The antibody covered a largely helical surface of a DUF4214 domain-containing protein from Cellvibrio, where nonpolar and aromatic side chains lay among charged ones. Its heavy-chain loops made most of the contacts.

Target sequence: MPDSSGHPAQHQPKLLPVVRRVIQQLDALFIDCAGTSEAPWLADTYRYWLAGGRTGPSGLRHYVQALGAQLSTPEPRATFMQQAERVLIHLQSGYAN

Starting antibody Fv: VH: QVQLVQSGAEVKKPGSSVKVSCKASGGDIDVFPLSWVRQAPGQGLEWMGWIYAMSEITNYAQKFQGRVIITADESSNTAYMELNSLKSEDTAVYYCAKEADTEPKPGQKPTNVYFDIWGQGTMVTVSS VL: DIVLTQTPLSLPVSLGDQASISCRSSQSLLDSNGNTVLHWYLQKPGQSPKLLIYKVSNRFSGVPDRFSGSGSGTDFTLKISRVEAEDLGVYFCSQSLNYNSITFGAGTKLELK

This is the structural model for those sequences.
């Protein structure tokens, strides 16, 4: 139920440092795959993802899906999705270490 | 809800640099791009550039390329604008401004940049 | 850069008058999504600019309905149906067609006769 006084977005928790770093990596990857002209998507996608409320490490797959959905051209999207999955797999391996 | 509070007025000599701060409260600077806009006395508004702090992406107006450096510090929730090699025509009020939140639409690239929250302004006077 | 030309540069009025301010763009402001990315700001004396209208005709939160925007392509108009004292100041149009090259009109000063 939306209201201005009880909305969780007014008290957004800070991201875990590891989550913030992975988002920076995913944003850089997005630009590498799609080009700098696609930079405007980044802030809107991040705000959308934050509003979804799943901002821990388990929510990063949703962030990847949200960024990928902004790419209308199939090959940049497929490349991004494939390489972003590798980032998430490496996070699990490195995090567990 | 979001508020932007800027550092105080500065008096500078030609050839020097100025660094103006813009501290956000009521919102995280990683969530929205911030722009810097200046206004010379009795003049109109001039966009200088913006930063998206989360990704550390900046973009500068061509006129200021090479003289302006926009940065952000997530831990203090503060953005900065540094203008180098000051000249008398750089005398102006400098504003930081927040890009309004827009609802993303599938397949539509965001091009709707308008500023819903402005800092109070910082007067920078460049004189000998 | 896209040039925005505002007319008039100075608009003397009496309170209660209707006011009309023009903004003309050097090129169409219609983007590929069908949005027209022309916005209006008011800067009252001694204050920061405030957003009035975004995307031609959308009033920002808290803006009275005596303000209306219209236009398309290259020609845009801001109207104030009955000018009040709090409406005095400088009005700027702005465009964001290219987000890395945002520009403003030179401003229209709304002032008492």
């Amino acid at each position: 139920m939306p209201d201005s006084s009880g909305h969780p977005a007014q008290h957004q928790p800070k991201l875990l440092p590891v989550v913030r770093r992975v988002i920076q990596q995913l944003d850089a990857l997005f630009i590498d795959c799609a080009g700098t002209s696609e930079a405007p998507w980044l802030a809107d996608t991040y705000r959308y993802w934050l509003a979804g409320g799943r901002t821990g490490p388990s929510g990063l797959r949703h962030y990847v899906q949200a960024l990928g959905a902004q790419l209308s051209t199939p090959e940049p999207r497929a490349t991004f999705m494939q390489q972003a999955e590798r980032v998430l797999i490496h996070l699990q391996s490195g995090y567990a270490n | 809800q979001v508020q932007l509070v800027q550092s105080g007025a500065e008096v500078k000599k030609p050839g020097s640099s100025v660094k103006v701060s813009c501290k956000a409260s009521g919102g995280d600077i990683d969530v929205f791009p911030l722009s810097w806009v200046r206004q010379a006395p009795g003049q109109g508004l001039e966009w200088m550039g913006w930063i998206y702090a989360m990704s550390e992406i900046t973009n500068y107006a061509q006129k200021f390329q090479g003289r302006v450096i926009i940065t952000a510090d997530e831990s203090s929730n503060t953005a900065y604008m540094e203008l180098n090699s000051l000249k008398s025509e750089d005398t102006a009020v400098y504003y930081c401004a927040k890009e309004a939140d827009t609802e993303p639409k599938p397949g539509q690239k965001p091009t709707n940049v308008y500023f819903d929250i402005w800092g109070q302004g910082t007067m920078v006077t460049v004189s000998s | 850069d896209i040039v925005l030309t505002q007319t008039p540069l100075s608009l003397p009025v009496s309170l209660g008058d209707q006011a009309s301010i023009s903004c003309r763009s050097s090129q169409s402001l219609l983007d590929s999504n069908g949005n027209t990315v022309l916005h209006w700001y008011l800067q009252k004396p001694g204050q920061s600019p405030k957003l009035l209208i975004y995307k031609v005709s959308n009033r920002f939160s808290g803006v009275p309905d005596r303000f209306s925007g219209s236009g398309s392509g290259t020609d845009f108009t801001l109207k104030i149906s009955r000018v009040e004292a709090e409406d005095l100041g400088v009005y700027f149009c702005s465009q964001s067609l290219n987000y890395n090259s945002i520009t403003f009109g030179a401003g229209t000063k709304l002032e008492l006769k």

All structures and binding effects described here, however plausible, were predicted rather than measured. Numbering is sequential along each chain, not by an antibody scheme. Antibody residues are marked heavy-chain or light-chain, and unmarked residues are the target's.

## Round 1

Heavy-chain A53E+D101G+P104I replaced an alanine grazing Arg20, an aspartate salt-bridged to Arg47, and a proline resting on Asp44 and Tyr48. Predicted affinity was lower than for the starting design. The glutamate gained a salt bridge to Arg20, but those to Arg47 and Glu38 disappeared. Adding glycine and removing proline may have loosened CDR-H3.

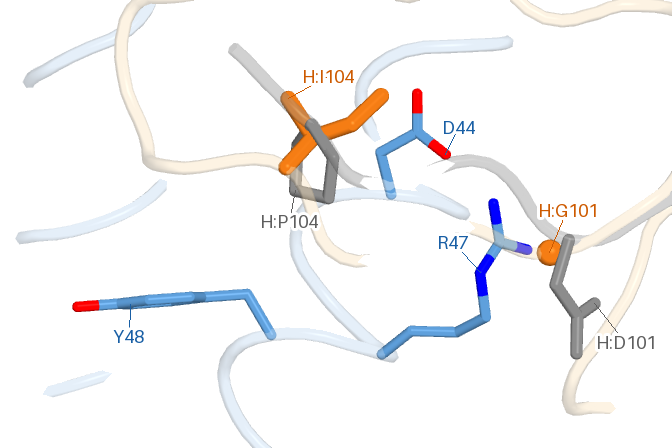
Heavy-chain P104I+D101G, with old side chains gray, new ones orange, and target Asp44, Arg47 and Tyr48 blue. The close-ups each come from a single predicted structure, whose polar contacts are dashed; some don't hold up in repeat predictions, and the text doesn't count them.

## Round 2

Heavy-chain T102Y + light-chain Y99L changed a threonine hydrogen-bonded to Asp44 and a tyrosine lying against Pro40. The variant scored below the starting design. Leucine still met Pro40, and the new tyrosine made a backbone hydrogen bond to Arg47 but only leaned on Asp44, possibly a poor exchange.

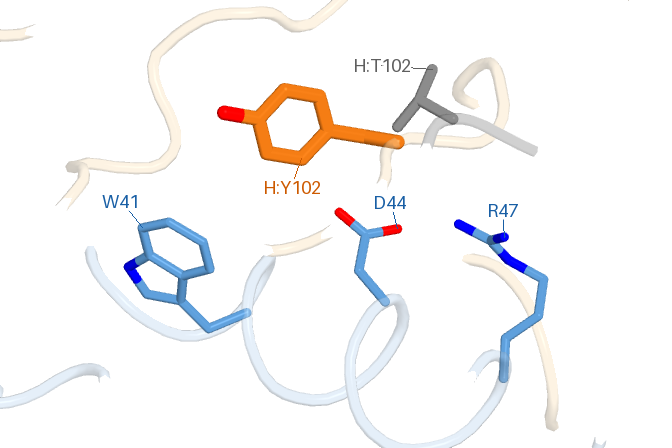
Heavy-chain T102Y beside target Trp41, Asp44 and Arg47.

## Round 3

Heavy-chain S55Y + light-chain Y99L replaced a serine hydrogen-bonded to Asp27 and, again, the tyrosine on Pro40. Predicted affinity was far lower, and no reliable binding arrangement emerged. The leucine had allowed one in round 2, so suspicion fell on the bulky ring near Asp27.

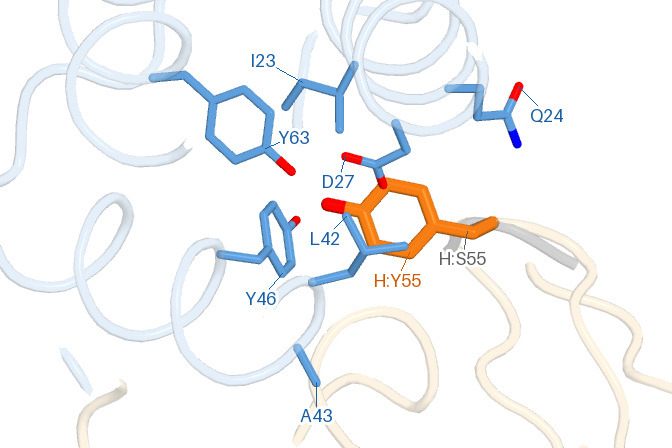
Heavy-chain S55Y laid onto the earlier design's pose, near target Gln24, Asp27 and Leu42.

## Round 4

Heavy-chain Y52W+S55Q enlarged the tyrosine touching Leu42 and Ala43 and the serine at Asp27. This pair scored below the starting design. Tryptophan reached Tyr46 and glutamine kept the Asp27 bond, but hydrogen bonds to Arg47 and Asp44 were lost elsewhere. The added bulk perhaps displaced neighboring loops.

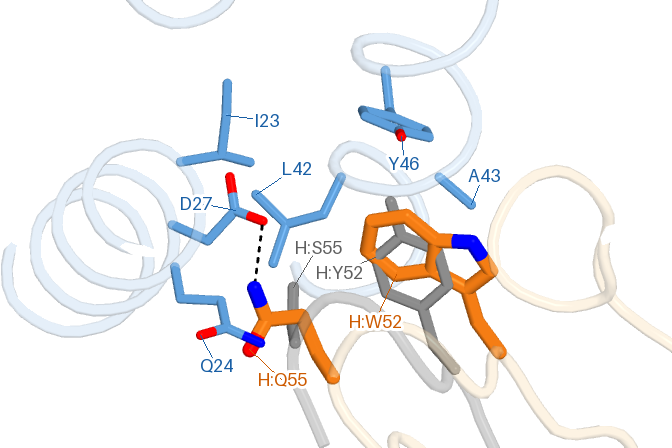
Heavy-chain Y52W+S55Q with target Asp27, Leu42, Ala43 and Tyr46.

## Round 5

Heavy-chain I57L+P110S altered an isoleucine brushing Ala39 and Leu42 and a proline seated on Pro40, Trp41 and Asp44. Predicted affinity was essentially unchanged, and the starting design was kept. Leucine's new contact with Ile31 may have offset the packing that serine gave up.

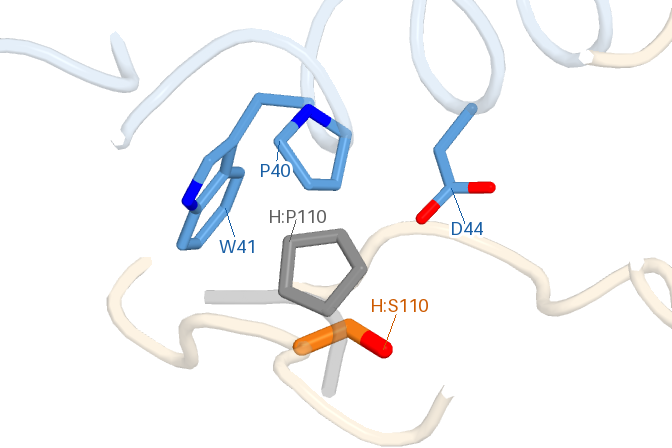
Heavy-chain P110S beside target Pro40, Trp41 and Asp44.

## Round 6

Heavy-chain V31T+D101S+Q108R replaced a valine against Tyr46 and Arg47, the aspartate paired with Arg47, and a glutamine just reaching Trp41. Predicted affinity was higher, making this the best design so far. Threonine preserved the valine's contacts, serine touched Arg47 without a salt bridge, and arginine stayed peripheral. These contacts did not explain the gain, although the salt bridge was evidently dispensable here.

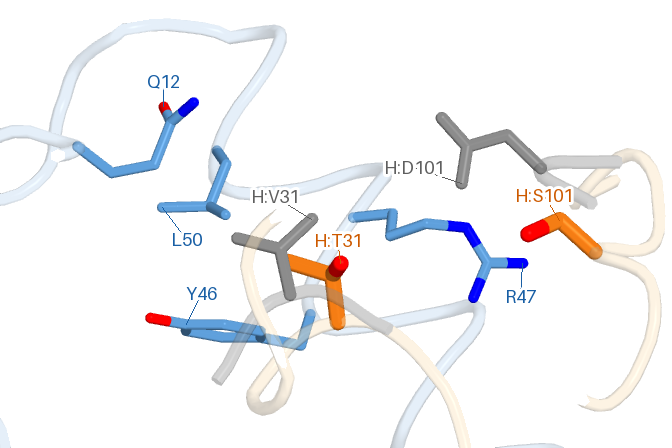
Heavy-chain V31T+D101S near target Tyr46, Arg47 and Leu50.

## Round 7

Heavy-chain S55F+P110I put hydrophobic residues in place of the serine at Asp27 and the proline on Pro40 and Trp41. The result scored far below the best design so far and could not be placed with confidence. Phenylalanine's side chain offered Asp27 no hydrogen bond and may have crowded it.

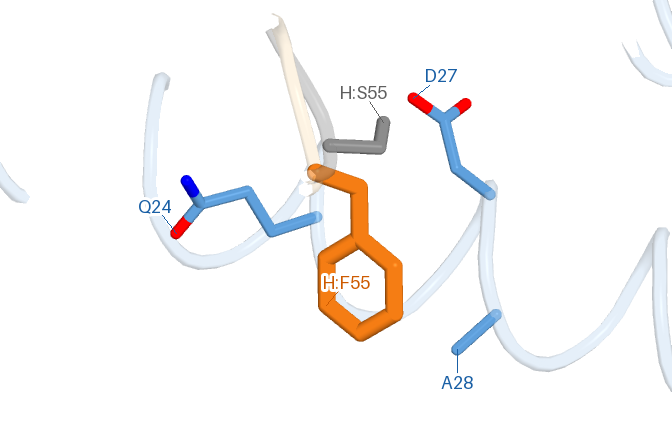
Heavy-chain S55F with target Gln24, Asp27 and Ala28.

## Round 8

Heavy-chain T31Y+S55N exchanged the threonine on Tyr46 and Arg47 and the serine bonded to Asp27. Predicted affinity came out lower. Asparagine retained that bond, but tyrosine moved its packing to Leu50, the antibody shifted, and heavy-chain Thr102 lost its bonds to Asp44 and Arg47. The larger residues probably fitted the original orientation poorly.

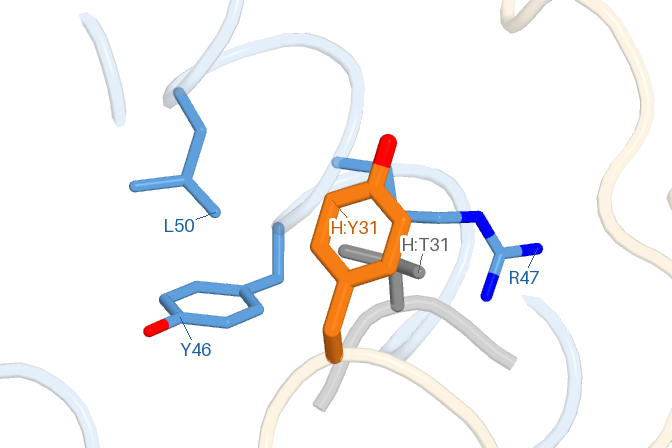
Heavy-chain T31Y beside target Tyr46, Arg47 and Leu50.

## Round 9

Heavy-chain D30Y+S55M+S101A removed an aspartate salt-bridged to Arg20 and the serines contacting Asp27 and Arg47. This variant scored far below the best design so far, with no dependable model of the complex. Depriving both Arg20 and Asp27 of their usual partners was a plausible cause.

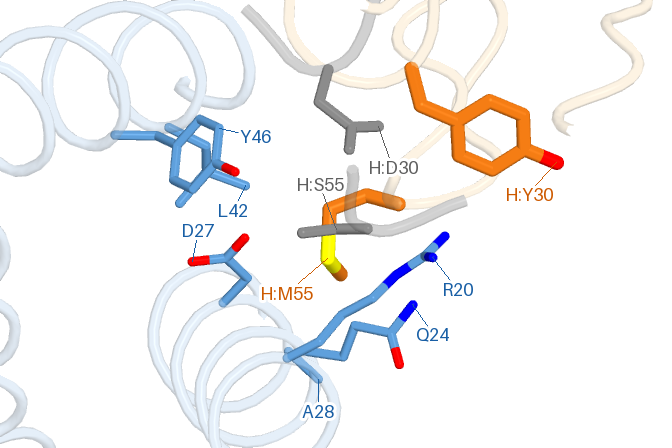
Heavy-chain S55M+D30Y near target Arg20, Asp27 and Tyr46.

## Round 10

Heavy-chain P33T+Y52R changed a proline on Ala43 and the tyrosine over Leu42 and Ala43. The pair scored above the best design so far and was carried forward. Arginine maintained the tyrosine's packing, while threonine only skimmed Ala43. Heavy-chain Trp50, Ile57 and Asn112 gained contacts with target Thr36, Asp27 and Asp44, respectively, suggesting that the benefit came from surrounding residues settling closer.

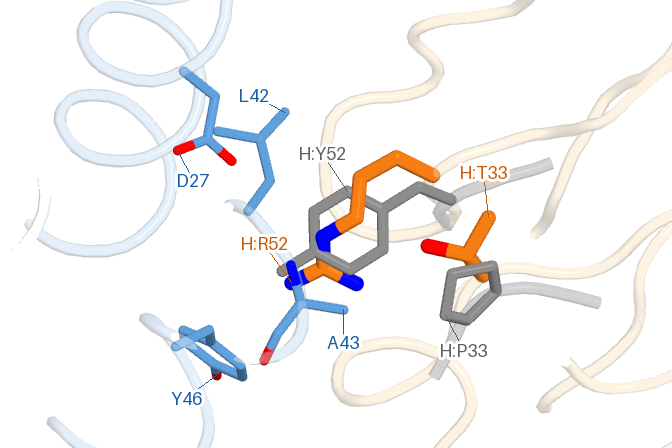
Heavy-chain Y52R+P33T with target Asp27, Leu42 and Ala43.

## Round 11

Heavy-chain T33P+M54Y+S55N replaced the threonine near Ala43, a methionine nestled among Arg20, Ile23 and Tyr46, and the serine at Asp27. Predicted affinity was far lower, and the antibody's placement was uncertain. The proline and asparagine had each appeared in well-defined complexes, so a rigid ring in the flexible methionine's place was the likeliest problem.

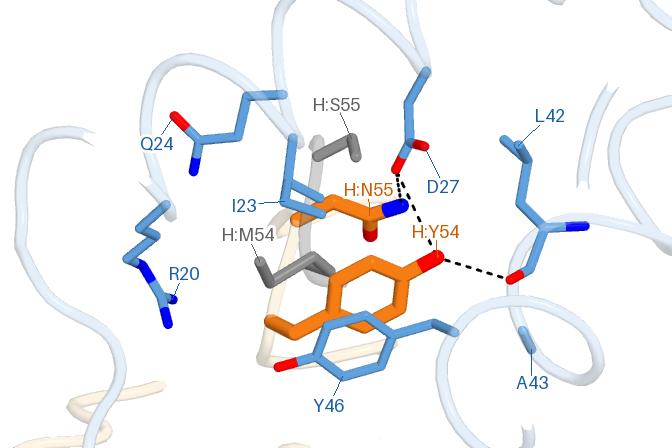
Heavy-chain M54Y+S55N among target Arg20, Ile23, Asp27 and Tyr46.

## Round 12

Heavy-chain F32Y + light-chain Y99W enlarged a phenylalanine grazing Ala43 and the tyrosine on Ser37 and Pro40. Together they scored below the best design so far. Tryptophan reached Thr36 and bonded to the Ser37 backbone, while the new tyrosine added no contact. Heavy-chain contacts with target Thr36, Asp44 and Arg47 were lost, perhaps outweighing the local gain.

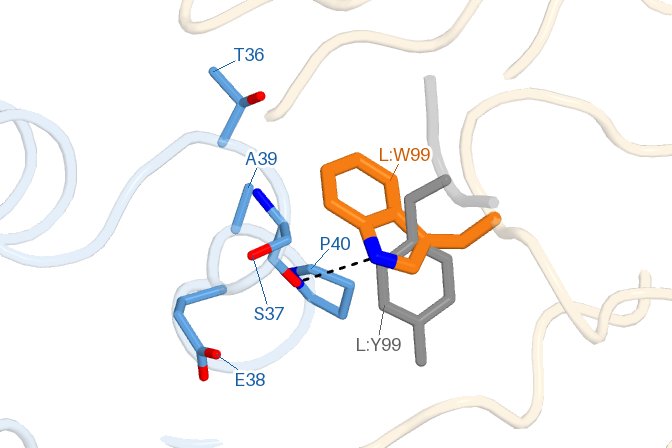
Light-chain Y99W beside target Thr36, Ser37 and Pro40.

## Round 13

Heavy-chain S55D+I57F+T102V changed the serine at Asp27, the isoleucine on Asp27 and Ile31, and the threonine bonded to Asp44 and Arg47. Far lower predicted affinity followed, without a trustworthy structure. The new aspartate may have repelled Asp27, and valine lacked a hydroxyl for Asp44.

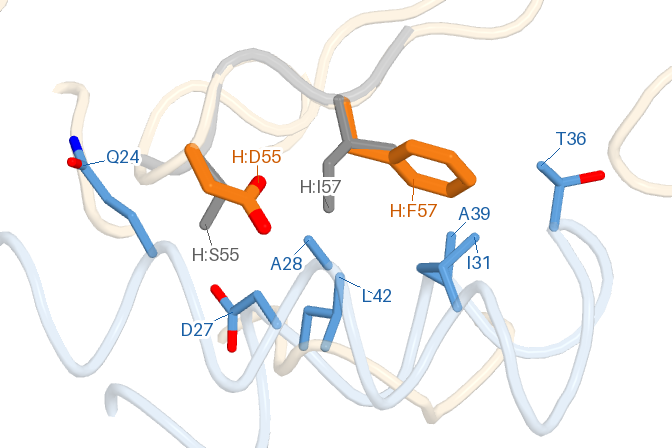
Heavy-chain I57F+S55D laid onto the earlier design's pose, near target Asp27 and Ile31.

## Round 14

Heavy-chain R52T+S101R replaced the arginine over Leu42 and Ala43 and a serine now only brushing Asp44 and Arg47. Predicted affinity was lower. Threonine touched Ala39 instead, and hydrogen bonds to Asp44 and Thr36 vanished elsewhere. The incoming arginine lay against Arg47, where like charges probably repelled.

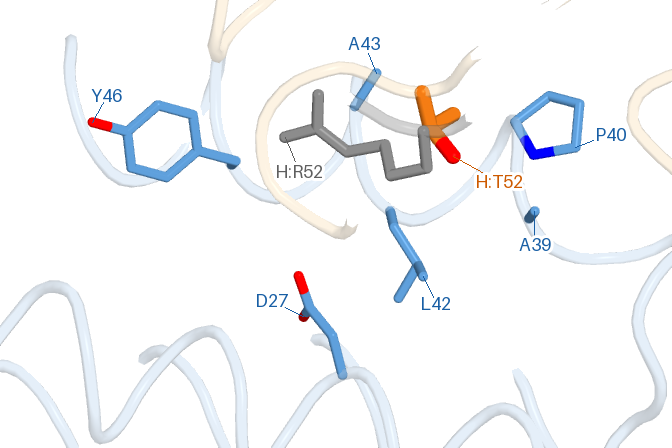
Heavy-chain R52T with target Ala39, Leu42 and Ala43.

## Round 15

Heavy-chain D30Y+R52P exchanged the aspartate paired with Arg20 and the arginine on Leu42 and Ala43. The design scored far below the best design so far. Tyrosine touched Tyr46 and hydrogen-bonded to Arg20, while proline kept only Leu42. The missing salt bridge, backbone strain from proline, or both could have been responsible.

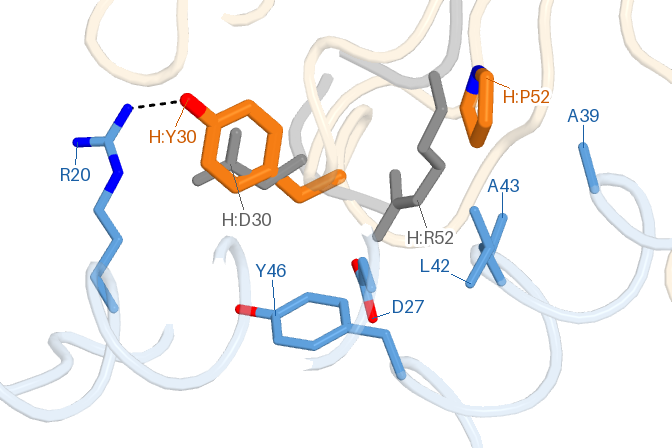
Heavy-chain R52P+D30Y near target Arg20, Leu42 and Tyr46.

## Round 16

Heavy-chain R52S+S101R again replaced the arginine on Leu42 and Ala43 and the serine near Asp44 and Arg47. Predicted affinity was far lower. The new arginine met Arg47, the new serine scarcely reached Leu42, and heavy-chain Ser55 lost its Asp27 bond. Only serine versus threonine distinguished this from round 14, suggesting that heavy-chain position 52 needed some nonpolar bulk.

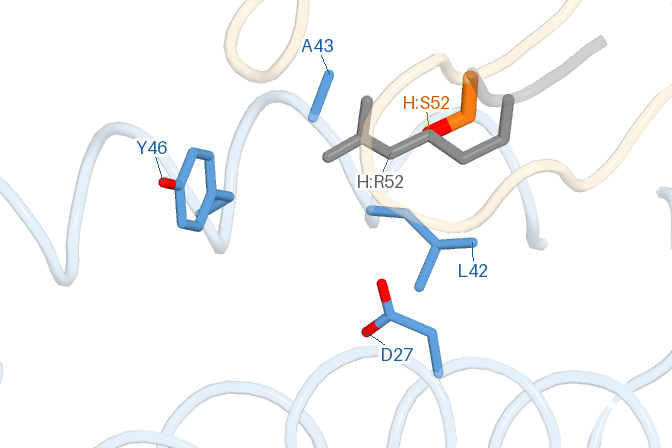
Heavy-chain R52S beside target Asp27, Leu42 and Ala43.

## Round 17

Heavy-chain R52V+T102Q changed the arginine covering Leu42 and Ala43 and the threonine bonded to Asp44 and Arg47. The combination scored above the best design so far and was kept. Valine held Leu42, while glutamine lay against Trp41 and made backbone hydrogen bonds with Asp44 and Arg47. Heavy-chain Gly107 also gained a backbone bond with Ala69. Compact nonpolar packing and a better-seated CDR-H3 may both have helped, but neither replacement was tested alone.

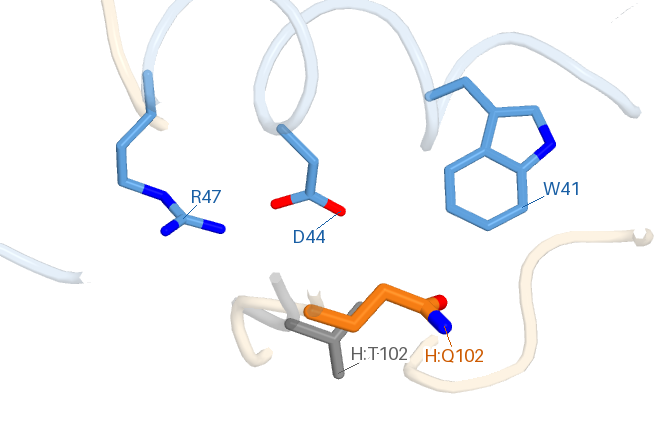
Heavy-chain T102Q with target Trp41, Asp44 and Arg47.

## The final design

The best design overall came from round 17 and scored far above the start, carrying heavy-chain V31T+P33T+Y52V+D101S+T102Q+Q108R in a confidently modelled complex.

Final antibody Fv: VH: QVQLVQSGAEVKKPGSSVKVSCKASGGDIDTFTLSWVRQAPGQGLEWMGWIVAMSEITNYAQKFQGRVIITADESSNTAYMELNSLKSEDTAVYYCAKEASQEPKPGRKPTNVYFDIWGQGTMVTVSS VL: DIVLTQTPLSLPVSLGDQASISCRSSQSLLDSNGNTVLHWYLQKPGQSPKLLIYKVSNRFSGVPDRFSGSGSGTDFTLKISRVEAEDLGVYFCSQSLNYNSITFGAGTKLELK

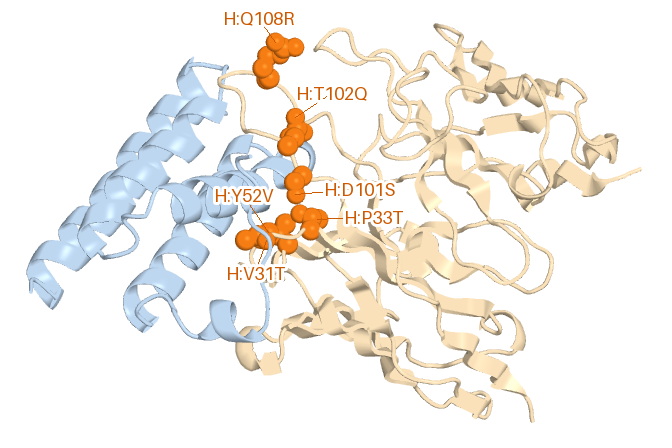
The final complex, with target pale blue, antibody pale orange, and side chains differing from the start as orange spheres.

On the heavy-chain side, the predictions favored an acid at position 30 for target Arg20, a flexible methionine at 54 against Ile23 and Tyr46, and a small hydrogen-bond donor at 55 for Asp27. They also favored a compact residue at heavy-chain 31, enough side chain at 52 to rest on Leu42, and a polar residue at 102 near Trp41 and Asp44. Heavy-chain Pro104 and Pro110 covered Trp41, heavy-chain Lys109 paired with Glu38, and light-chain Tyr99 lay on Pro40.

The predictions argued against bulk or negative charge at heavy-chain 55, rings at 30, 31 or 54, and positive charge at 101 beside Arg47. Because replacements came in groups, these preferences remained inferences. A new local contact often failed to raise predicted affinity when established contacts were lost elsewhere.